The nanobody covered a surface of its target, a response regulatory domain-containing protein from unclassified Elusimicrobiota, where a largely hydrophobic helix lies beside a strand and a second helix bearing charged side chains. Every structure and binding outcome here was predicted from modeled complexes, and none was measured.

Target sequence: MGPDSKQILVIDDSALNRKYLEILLTNSGFRVHLAANGEEGLRKIETLHPDLVIMDVVMPNINGWEACRRIRAAIVNDSIPIVVITSKNTPQDMLQAFEVGANEFISKPIDESEMLAAVDRLLQRGEGSSVAQKA

Starting nanobody: DVQLVESGGGLVQPGGSLRLSCAASESSFLRFQIAWYRQGPGEQRELVAVIMASGKTVYADSVKGRFTISRDNAKNMVYLLMSNLRPEDTAVYYCNRRPPAPWGQGTQVTVSS

Backbone model:
Amino acid sequence: MGPDSKQILVIDDSALNRKYLEILLTNSGFRVHLAANGEEGLRKIETLHPDLVIMDVVMPNINGWEACRRIRAAIVNDSIPIVVITSKNTPQDMLQAFEVGANEFISKPIDESEMLAAVDRLLQRGEGSSVAQKA
Amino acid sequence: DVQLVESGGGLVQPGGSLRLSCAASESSFLRFQIAWYRQGPGEQRELVAVIMASGKTVYADSVKGRFTISRDNAKNMVYLLMSNLRPEDTAVYYCNRRPPAPWGQGTQVTVSS
Repeated sequence: MGPDSKQILVIDDSALNRKYLEILLTNSGFRVHLAANGEEGLRKIETLHPDLVIMDVVMPNINGWEACRRIRAAIVNDSIPIVVITSKNTPQDMLQAFEVGANEFISKPIDESEMLAAVDRLLQRGEGSSVAQKA
Repeated sequence: DVQLVESGGGLVQPGGSLRLSCAASESSFLRFQIAWYRQGPGEQRELVAVIMASGKTVYADSVKGRFTISRDNAKNMVYLLMSNLRPEDTAVYYCNRRPPAPWGQGTQVTVSS
């Protein structure tokens, strides 16, 4: 893992889910940081300035929807890509994800190829694409 | 800065079709979920359709089955194909990545016999 690796923050109150995502994303070349709850996650965003956030919706106290709202309320964090993990693939969850400012949502059980594709899409185009229209 | 420009509106008879376009001026488009909203005369702006970065879509009940949102990431475009149009679909249509992002000028759709 190089010093220039993209940094991903995983916010999930399940130790098993955090470990699963850490292994998956580290094996794909990312630097992974973990938070066990919404409050810890919000603090780590301010200190780490991650390149992408993955956040489970179901968490005690500050759930993933509320965490996303708080992230988006700070202008400095408005551009950070956020993937939310939901329990169901329902229109209501998709509308909620849009309303709170998530860029993507993935339902459980997590499909590894879907997760990696979402992460690659949200990270790769932003890095190189901001100046692509030079002609 | 992400700027979105709406186009494709016009006057159409009930039952007709139009395709609206939402052009993004920036290469960061692939990160954004994009939604179409509309605002009818004297009404508040309402959500019509959403497309996520992955291409997943959701529609308001009032347009489900008649409208189709799609995206072309290579062209930085989002489209709203509106079919079987009704007078109540008359509105200014806007695309946006999420309030409070700035609103564009919108594109007027008028459905009238």

Numbering runs sequentially along each chain, with no antibody scheme. At the start, the binder's Gln33, Ala35, Tyr37, Leu47 and Val50 gathered around target Phe98, while its Met52, Ser54 and Lys56, all in CDR2, met Glu104 on the target's strand. This design was the first baseline, and each variant was built on and compared with the best design so far.

## Variant 1: Val50Leu + Lys56Met

Under Val50Leu + Lys56Met, the predicted interface became weaker. The pose shifted, and binder Leu50 reached target Leu95 as well as Phe98. Binder Lys56 had formed salt bridges with target Glu104 and Glu114 and a hydrogen bond to the Phe105 backbone, whereas methionine only packed against Met94 and Phe105. The added packing probably could not repay those polar bonds.

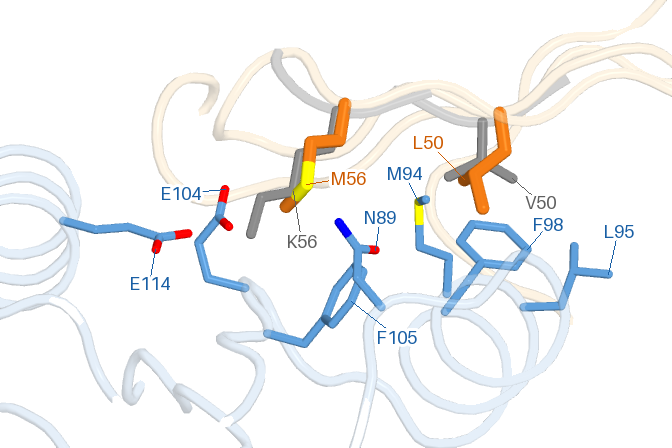
Lys56Met and Val50Leu near target Phe98, Glu104 and Glu114, with old side chains gray, new ones orange and target residues blue. These views use one predicted model apiece and draw its polar contacts as dashes; the text follows the consensus of the predictions, so the two can differ.

## Variant 2: Lys56Met + Asn96Phe

What Lys56Met + Asn96Phe produced was much weaker predicted binding. The complex could not be modeled reliably, so no new contacts could be read. Binder Asn96, in CDR3, had made no consistent contact with the target. Since Met56 had allowed a pose in variant 1, suspicion fell on the bulky phenylalanine or the combination.

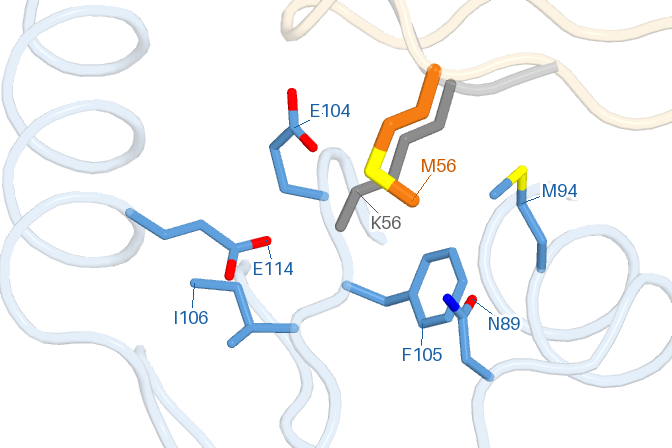
Lys56Met with target Glu104, Phe105 and Glu114.

## Variant 3: Met52Phe + Thr57Val

Met52Phe + Thr57Val improved predicted binding and became the baseline. Binder Met52 had rested only against target Glu104. In a shifted pose, phenylalanine also contacted Met94, Ala97, Phe98 and Phe105, spanning helix and strand. Binder position 57 just grazed target Met94 before and after, so the broad aromatic ring was the likelier contributor, though neither change was tested alone.

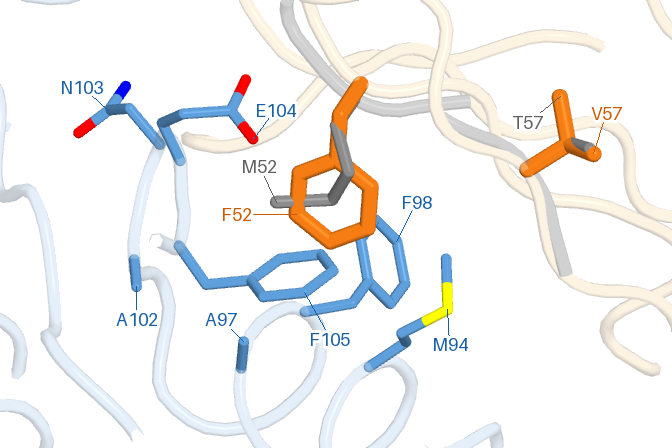
Met52Phe and Thr57Val with target Met94, Ala97, Phe98, Glu104 and Phe105.

## Variant 4: Ser28Ile + Ser54Asn

Under Ser28Ile + Ser54Asn, the modeled interface weakened. Binder Ser54 had hydrogen-bonded to target Glu104 through both backbone and hydroxyl, but asparagine merely lay against it. The binder's Phe52 and Lys56 also lost their hold on that glutamate, suggesting that the serine helped organize its neighbors. In CDR1, binder Ile28 gained only a glancing contact with target Gln124.

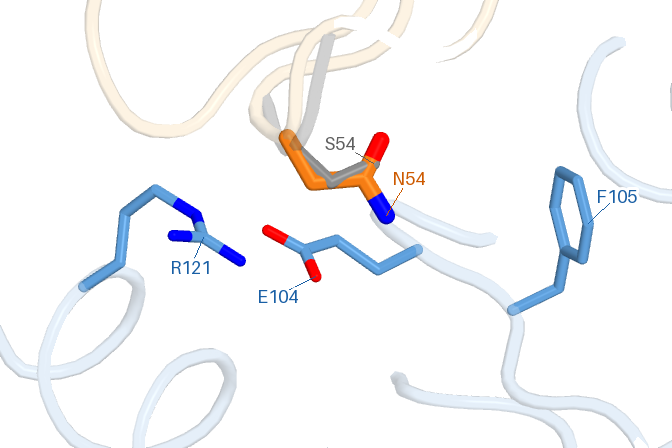
Ser54Asn with target Glu104, Phe105 and Arg121.

## Variant 5: Phe52Met + Ala53Val

What Phe52Met + Ala53Val yielded was far weaker computed binding. Restoring methionine reduced binder position 52 to its old contact with target Glu104, while binder Val53 added target Leu122 to the Arg121 contact that alanine had made. With Val57 still present, the result supported the ring as the source of the earlier gain.

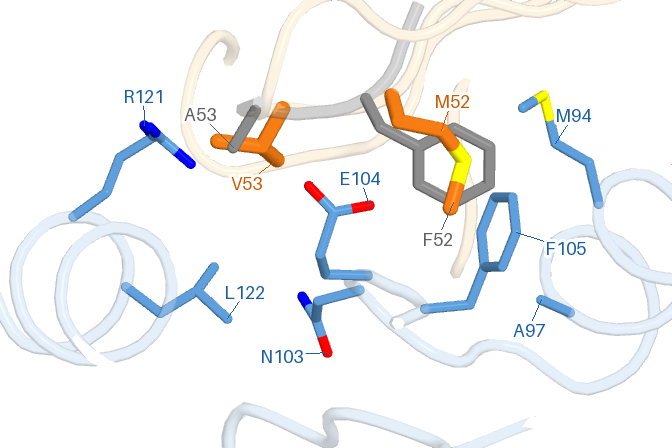
Phe52Met and Ala53Val with target Met94, Glu104, Arg121 and Leu122.

## Variant 6: Ala53Ser + Ser54Leu

Ala53Ser + Ser54Leu worsened predicted binding. Binder Ser53 formed hydrogen bonds with target Glu104 and Arg121. Binder Leu54 kept the backbone bond to target Glu104 and packed against it, Ala117, Ala118 and Arg121, but lacked the hydroxyl. These extra contacts did not explain the decline; perhaps a hydroxyl served the glutamate better from position 54.

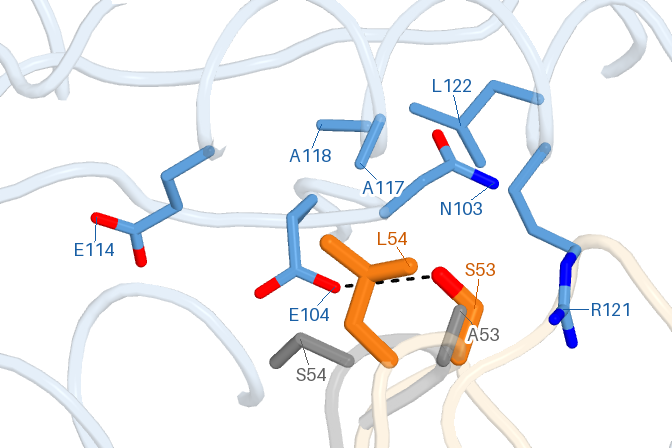
Ser54Leu and Ala53Ser with target Glu104, Ala117, Ala118 and Arg121.

## Variant 7: Phe52Tyr + Val58Ile

Under Phe52Tyr + Val58Ile, the predicted interface was neither stronger nor weaker, and the baseline stayed. Binder Tyr52 kept much of the aromatic packing and hydrogen-bonded to the backbone of target Met94 and Phe98. Binder Ile58 retained target Met94 and Leu95 but lost Pro91. The binder's Lys56 lost its salt bridge to target Glu104, while its Arg98 gained one to Asp78, so gains and losses may have canceled.

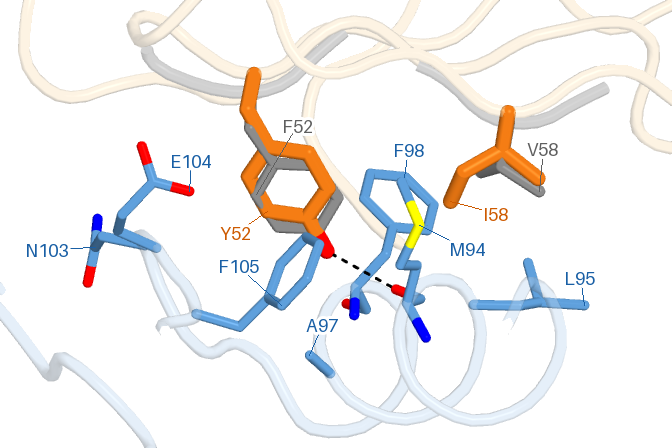
Phe52Tyr and Val58Ile with target Met94, Leu95, Phe98 and Glu104.

## Variant 8: Ala53Leu + Lys56Trp

What Ala53Leu + Lys56Trp produced was a large drop in predicted binding. Binder Leu53 traded target Arg121 for Leu122. Binder Trp56 lay against target Met94 and the C-terminal Lys134 and Ala135, giving up both salt bridges and the backbone hydrogen bond. A large neutral ring was probably a poor substitute for an amine between two glutamates.

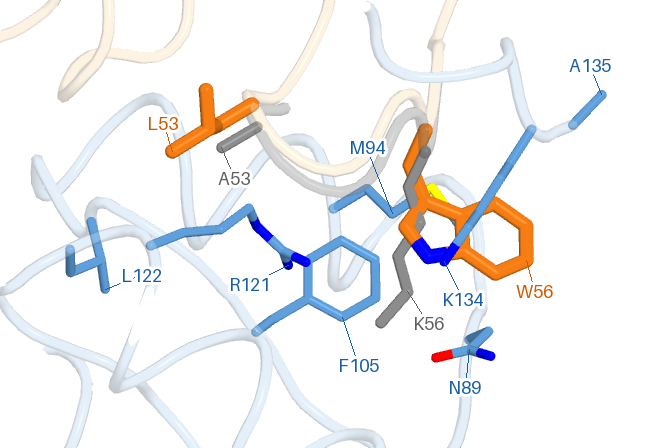
Lys56Trp and Ala53Leu with target Met94, Leu122, Lys134 and Ala135.

## Variant 9: Phe52Ile + Val58Leu

Phe52Ile + Val58Leu reduced predicted binding. Binder Ile52 held target Glu104 and Phe105 but missed Met94, Ala97 and Phe98, while binder Leu58 kept valine's partners. The pose shifted, and binder Ser54 lost its backbone bond to target Glu104. Though hydrophobic, isoleucine seemed too short to join strand to helix.

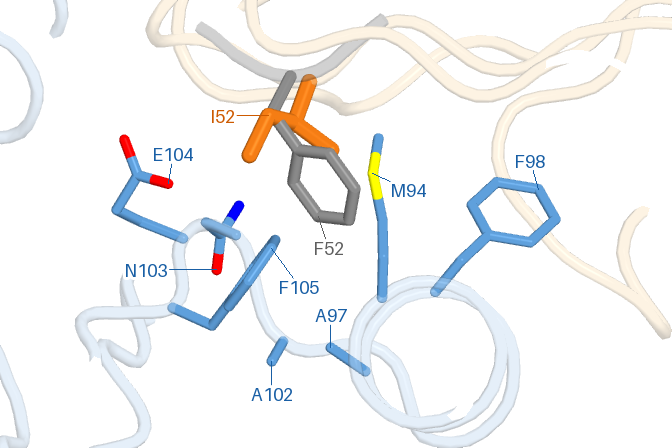
Phe52Ile with target Met94, Ala97, Phe98, Glu104 and Phe105.

## Variant 10: Phe52Ile + Ser54Lys

Under Phe52Ile + Ser54Lys, the modeled interface became much weaker. The pose moved, and binder Ile52 again reached only the target's strand. Binder Lys54 might in principle have paired with target Glu104, but it found no stable partner, and both of serine's hydrogen bonds vanished. That loss plausibly made the decline steeper than in variant 9.

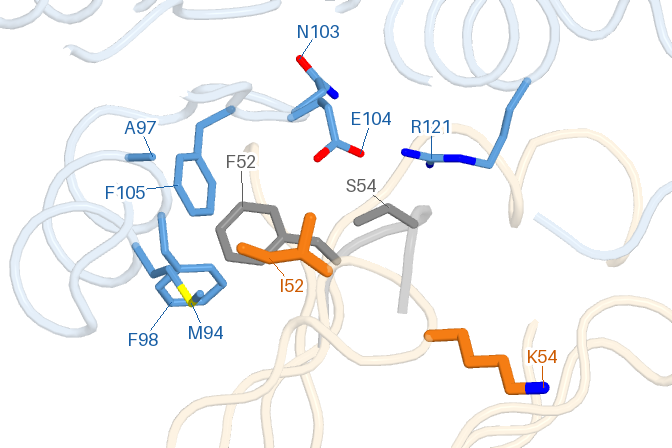
Phe52Ile and Ser54Lys with target Phe98, Glu104, Phe105 and Arg121.

## Variant 11: Arg31Asn + Ser54Gly

What Arg31Asn + Ser54Gly gave was weaker predicted binding. Binder position 31, in CDR1, only brushed the target around Leu122 with either side chain. Binder Gly54 preserved the backbone bond to target Glu104 without the hydroxyl bond, and in the shifted pose binder Lys56 lost its Glu104 salt bridge and Phe105 packing. Small size alone apparently did not replace serine.

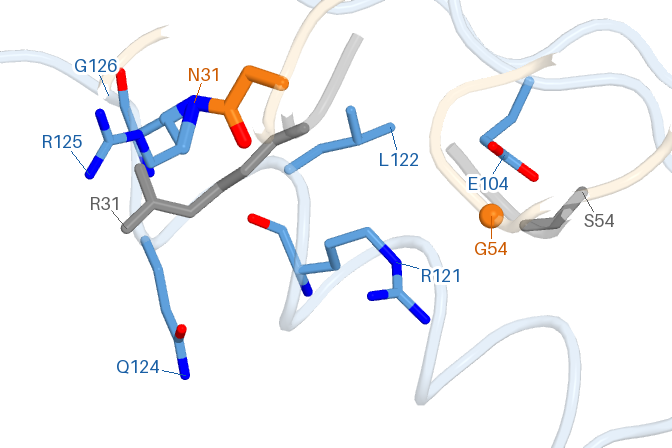
Arg31Asn and Ser54Gly with target Glu104, Arg121, Leu122 and Arg125.

## Variant 12: Phe52Tyr + Ala53Lys

Phe52Tyr + Ala53Lys lowered predicted binding. The pose shifted, and binder Tyr52 repeated its hydrogen bonds to the target backbone but no longer packed against Phe98. Binder Lys53 lay against target Arg121, as alanine had. Tyrosine had been tolerated in variant 7, so a positive charge beside that arginine was the likelier problem.

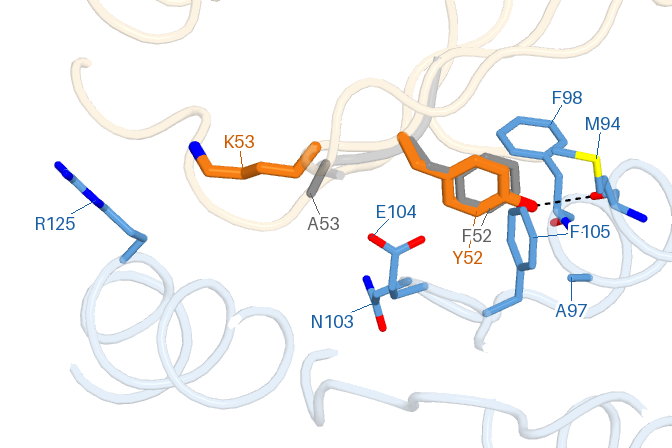
Phe52Tyr and Ala53Lys with target Met94, Phe98, Glu104 and Arg125.

## Variant 13: Arg31Lys + Arg98Ile

Under Arg31Lys + Arg98Ile, the computed interface weakened sharply. Binder Lys31 made a backbone hydrogen bond to target Asn103 and packed against Leu122, but brought its charge near Arg125. In CDR3, binder Ile98 contacted target Phe98, as arginine had. Repulsion or the loss of the long, charged arginine may have mattered, but the contacts did not account for so large a drop.

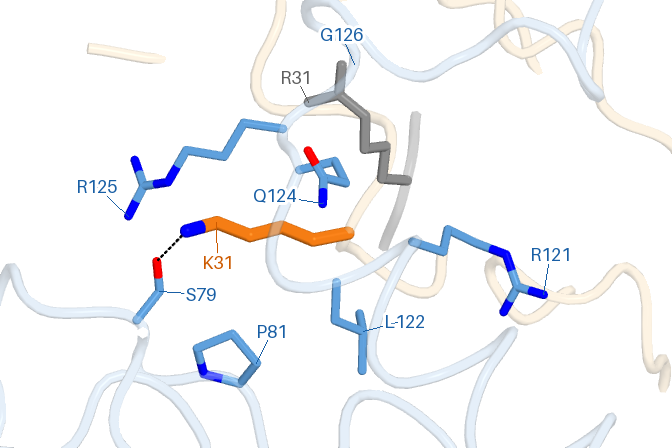
Arg31Lys with target Leu122, Gln124 and Arg125.

## Variant 14: Ala53Val + Val58Ala

What Ala53Val + Val58Ala produced was tighter predicted binding, and both changes were carried forward. Binder Val53 still touched target Arg121, and binder Ala58 still met Pro91, Met94 and Leu95. The gains were in the binder's framework, where Tyr37 hydrogen-bonded to target Glu99 and Leu47 packed against Leu95 and Glu99. The smaller alanine may have let this face settle onto the helix. The result also suggested that Val53 had not driven the loss in variant 5.

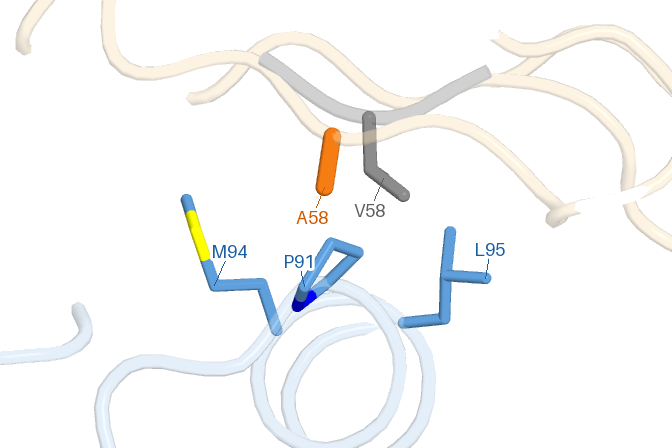
Val58Ala with target Pro91, Met94 and Leu95.

## Variant 15: Phe52Ile + Arg98Leu

Phe52Ile + Arg98Leu greatly worsened predicted binding, leaving no trustworthy pose to inspect. The changes removed the binder's aromatic link between helix and strand, along with an arginine that in this baseline packed against target Phe98 and formed a salt bridge with Glu99. Either loss could have contributed.

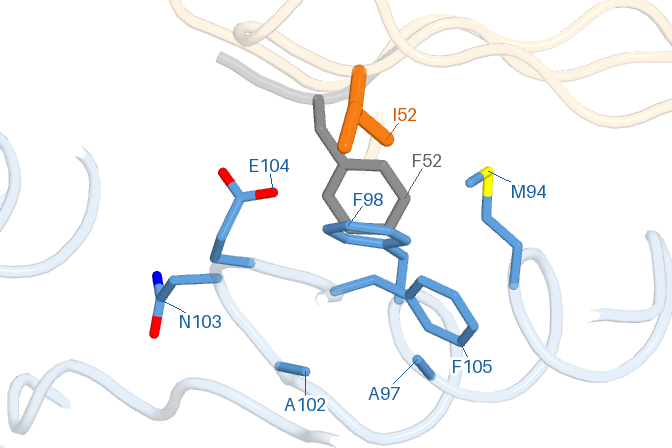
Phe52Ile with target Met94, Phe98, Asn103 and Glu104.

## Variant 16: Gly55Thr + Lys56Arg

Under Gly55Thr + Lys56Arg, the predicted interface grew weaker. Binder Arg56 kept lysine's remaining bonds, to target Glu114 and the Phe105 backbone, and added packing against Met94. Binder position 55 made no lasting contact either way. The contacts offered no explanation, although threonine may have strained a turn suited to glycine, or arginine may have fitted less well.

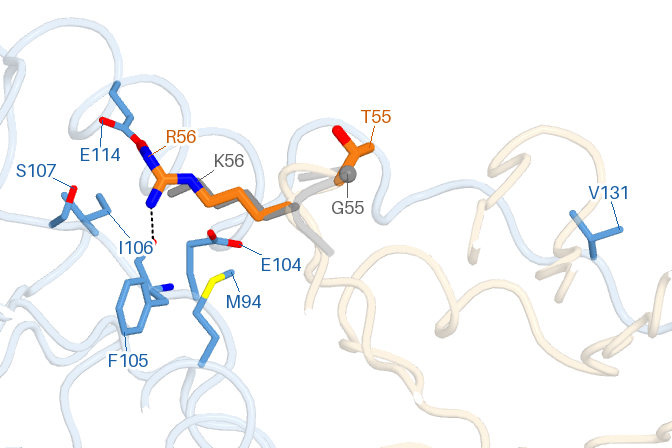
Lys56Arg and Gly55Thr with target Met94, Phe105 and Glu114.

## Variant 17: Val50Met + Arg97Phe

What Val50Met + Arg97Phe yielded was much weaker modeled binding. Binder Met50 kept target Phe98 but lost Leu95, while binder position 97 only skimmed Phe98 before and after. The binder's Tyr37 and Leu47 lost their contacts with target Glu99, and its Asp61 lost a hydrogen bond to Gln92. One or both changes seemed to have unseated the framework from the helix.

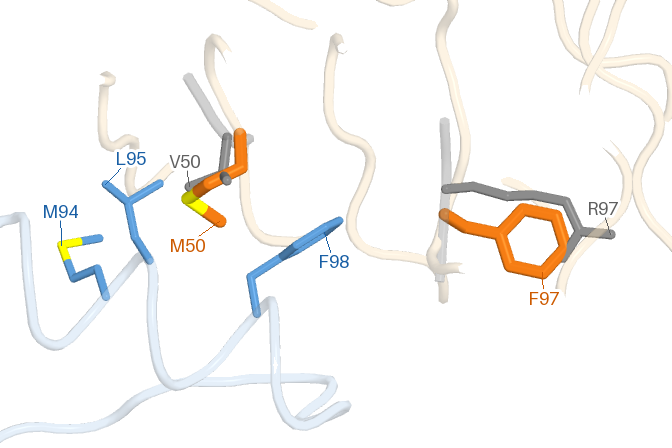
Val50Met and Arg97Phe with target Met94, Leu95 and Phe98.

## Variant 18: Arg31Leu + Ile34Thr

Arg31Leu + Ile34Thr improved predicted binding and became the baseline. Binder Arg31 had sat near the like charge of target Arg125, whereas leucine made no regular contact. Binder position 34 remained at the fringe of target Phe98. The pose shifted, bringing binder Val53 onto target Leu122, though binder Leu47 left target Phe98 and binder Gln33 lost its bond to the Ala102 backbone. Relief of repulsion was a plausible but unproven cause, since neutral Asn31 had been part of a weaker variant on an earlier baseline.

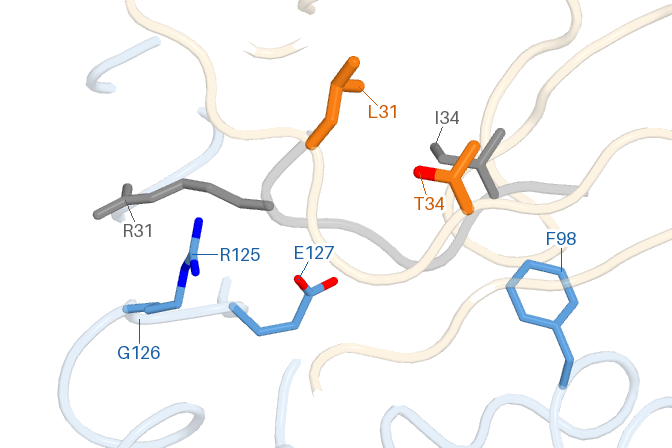
Arg31Leu and Ile34Thr with target Phe98, Arg125 and Glu127.

## The final design

Variant 18 was the best overall, carrying Arg31Leu + Ile34Thr + Met52Phe + Ala53Val + Thr57Val + Val58Ala. It was predicted to bind far better than the starting nanobody, with a confidently modeled interface.

Final sequence: DVQLVESGGGLVQPGGSLRLSCAASESSFLLFQTAWYRQGPGEQRELVAVIFVSGKVAYADSVKGRFTISRDNAKNMVYLLMSNLRPEDTAVYYCNRRPPAPWGQGTQVTVSS

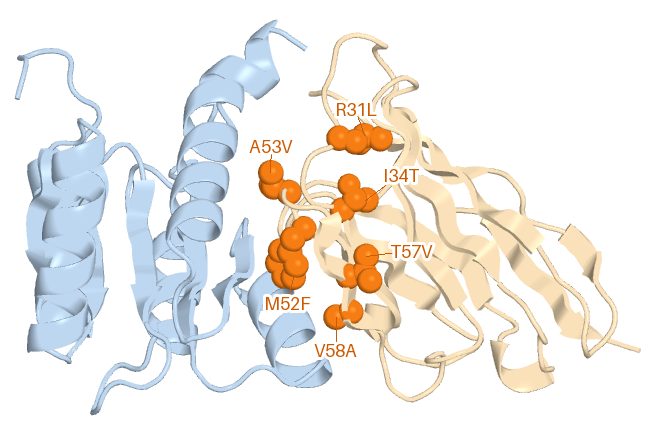
The whole final complex, with the target pale blue, the binder pale orange and side chains that differ from the start as orange spheres.

## What the target wants

The predictions favored close packing on the target's Met94, Leu95 and Phe98. An aromatic ring at binder position 52 linked that helix to the strand; tyrosine could be tolerated in place of phenylalanine, while methionine and isoleucine fell short. The best design surrounded the ring with compact hydrophobic residues at binder positions 50, 53 and 58, and its framework Tyr37 and Leu47 met target Glu99.

Along the strand, the predictions favored specific polar partners: binder Ser54 for target Glu104, and binder Lys56 for Glu114 and the Phe105 backbone. Every variant that replaced either had weaker predicted binding, even when it added packing. The models also favored keeping binder Arg98, although it ended up near target Arg72.

The features to avoid, judging from these predictions, were positive charge at binder positions 31 and 53, facing target Arg125 and Arg121, longer side chains at position 50, and hydrophobic replacements at positions 96 to 98 of CDR3. Because all changes came in pairs, each of these preferences remains an inference.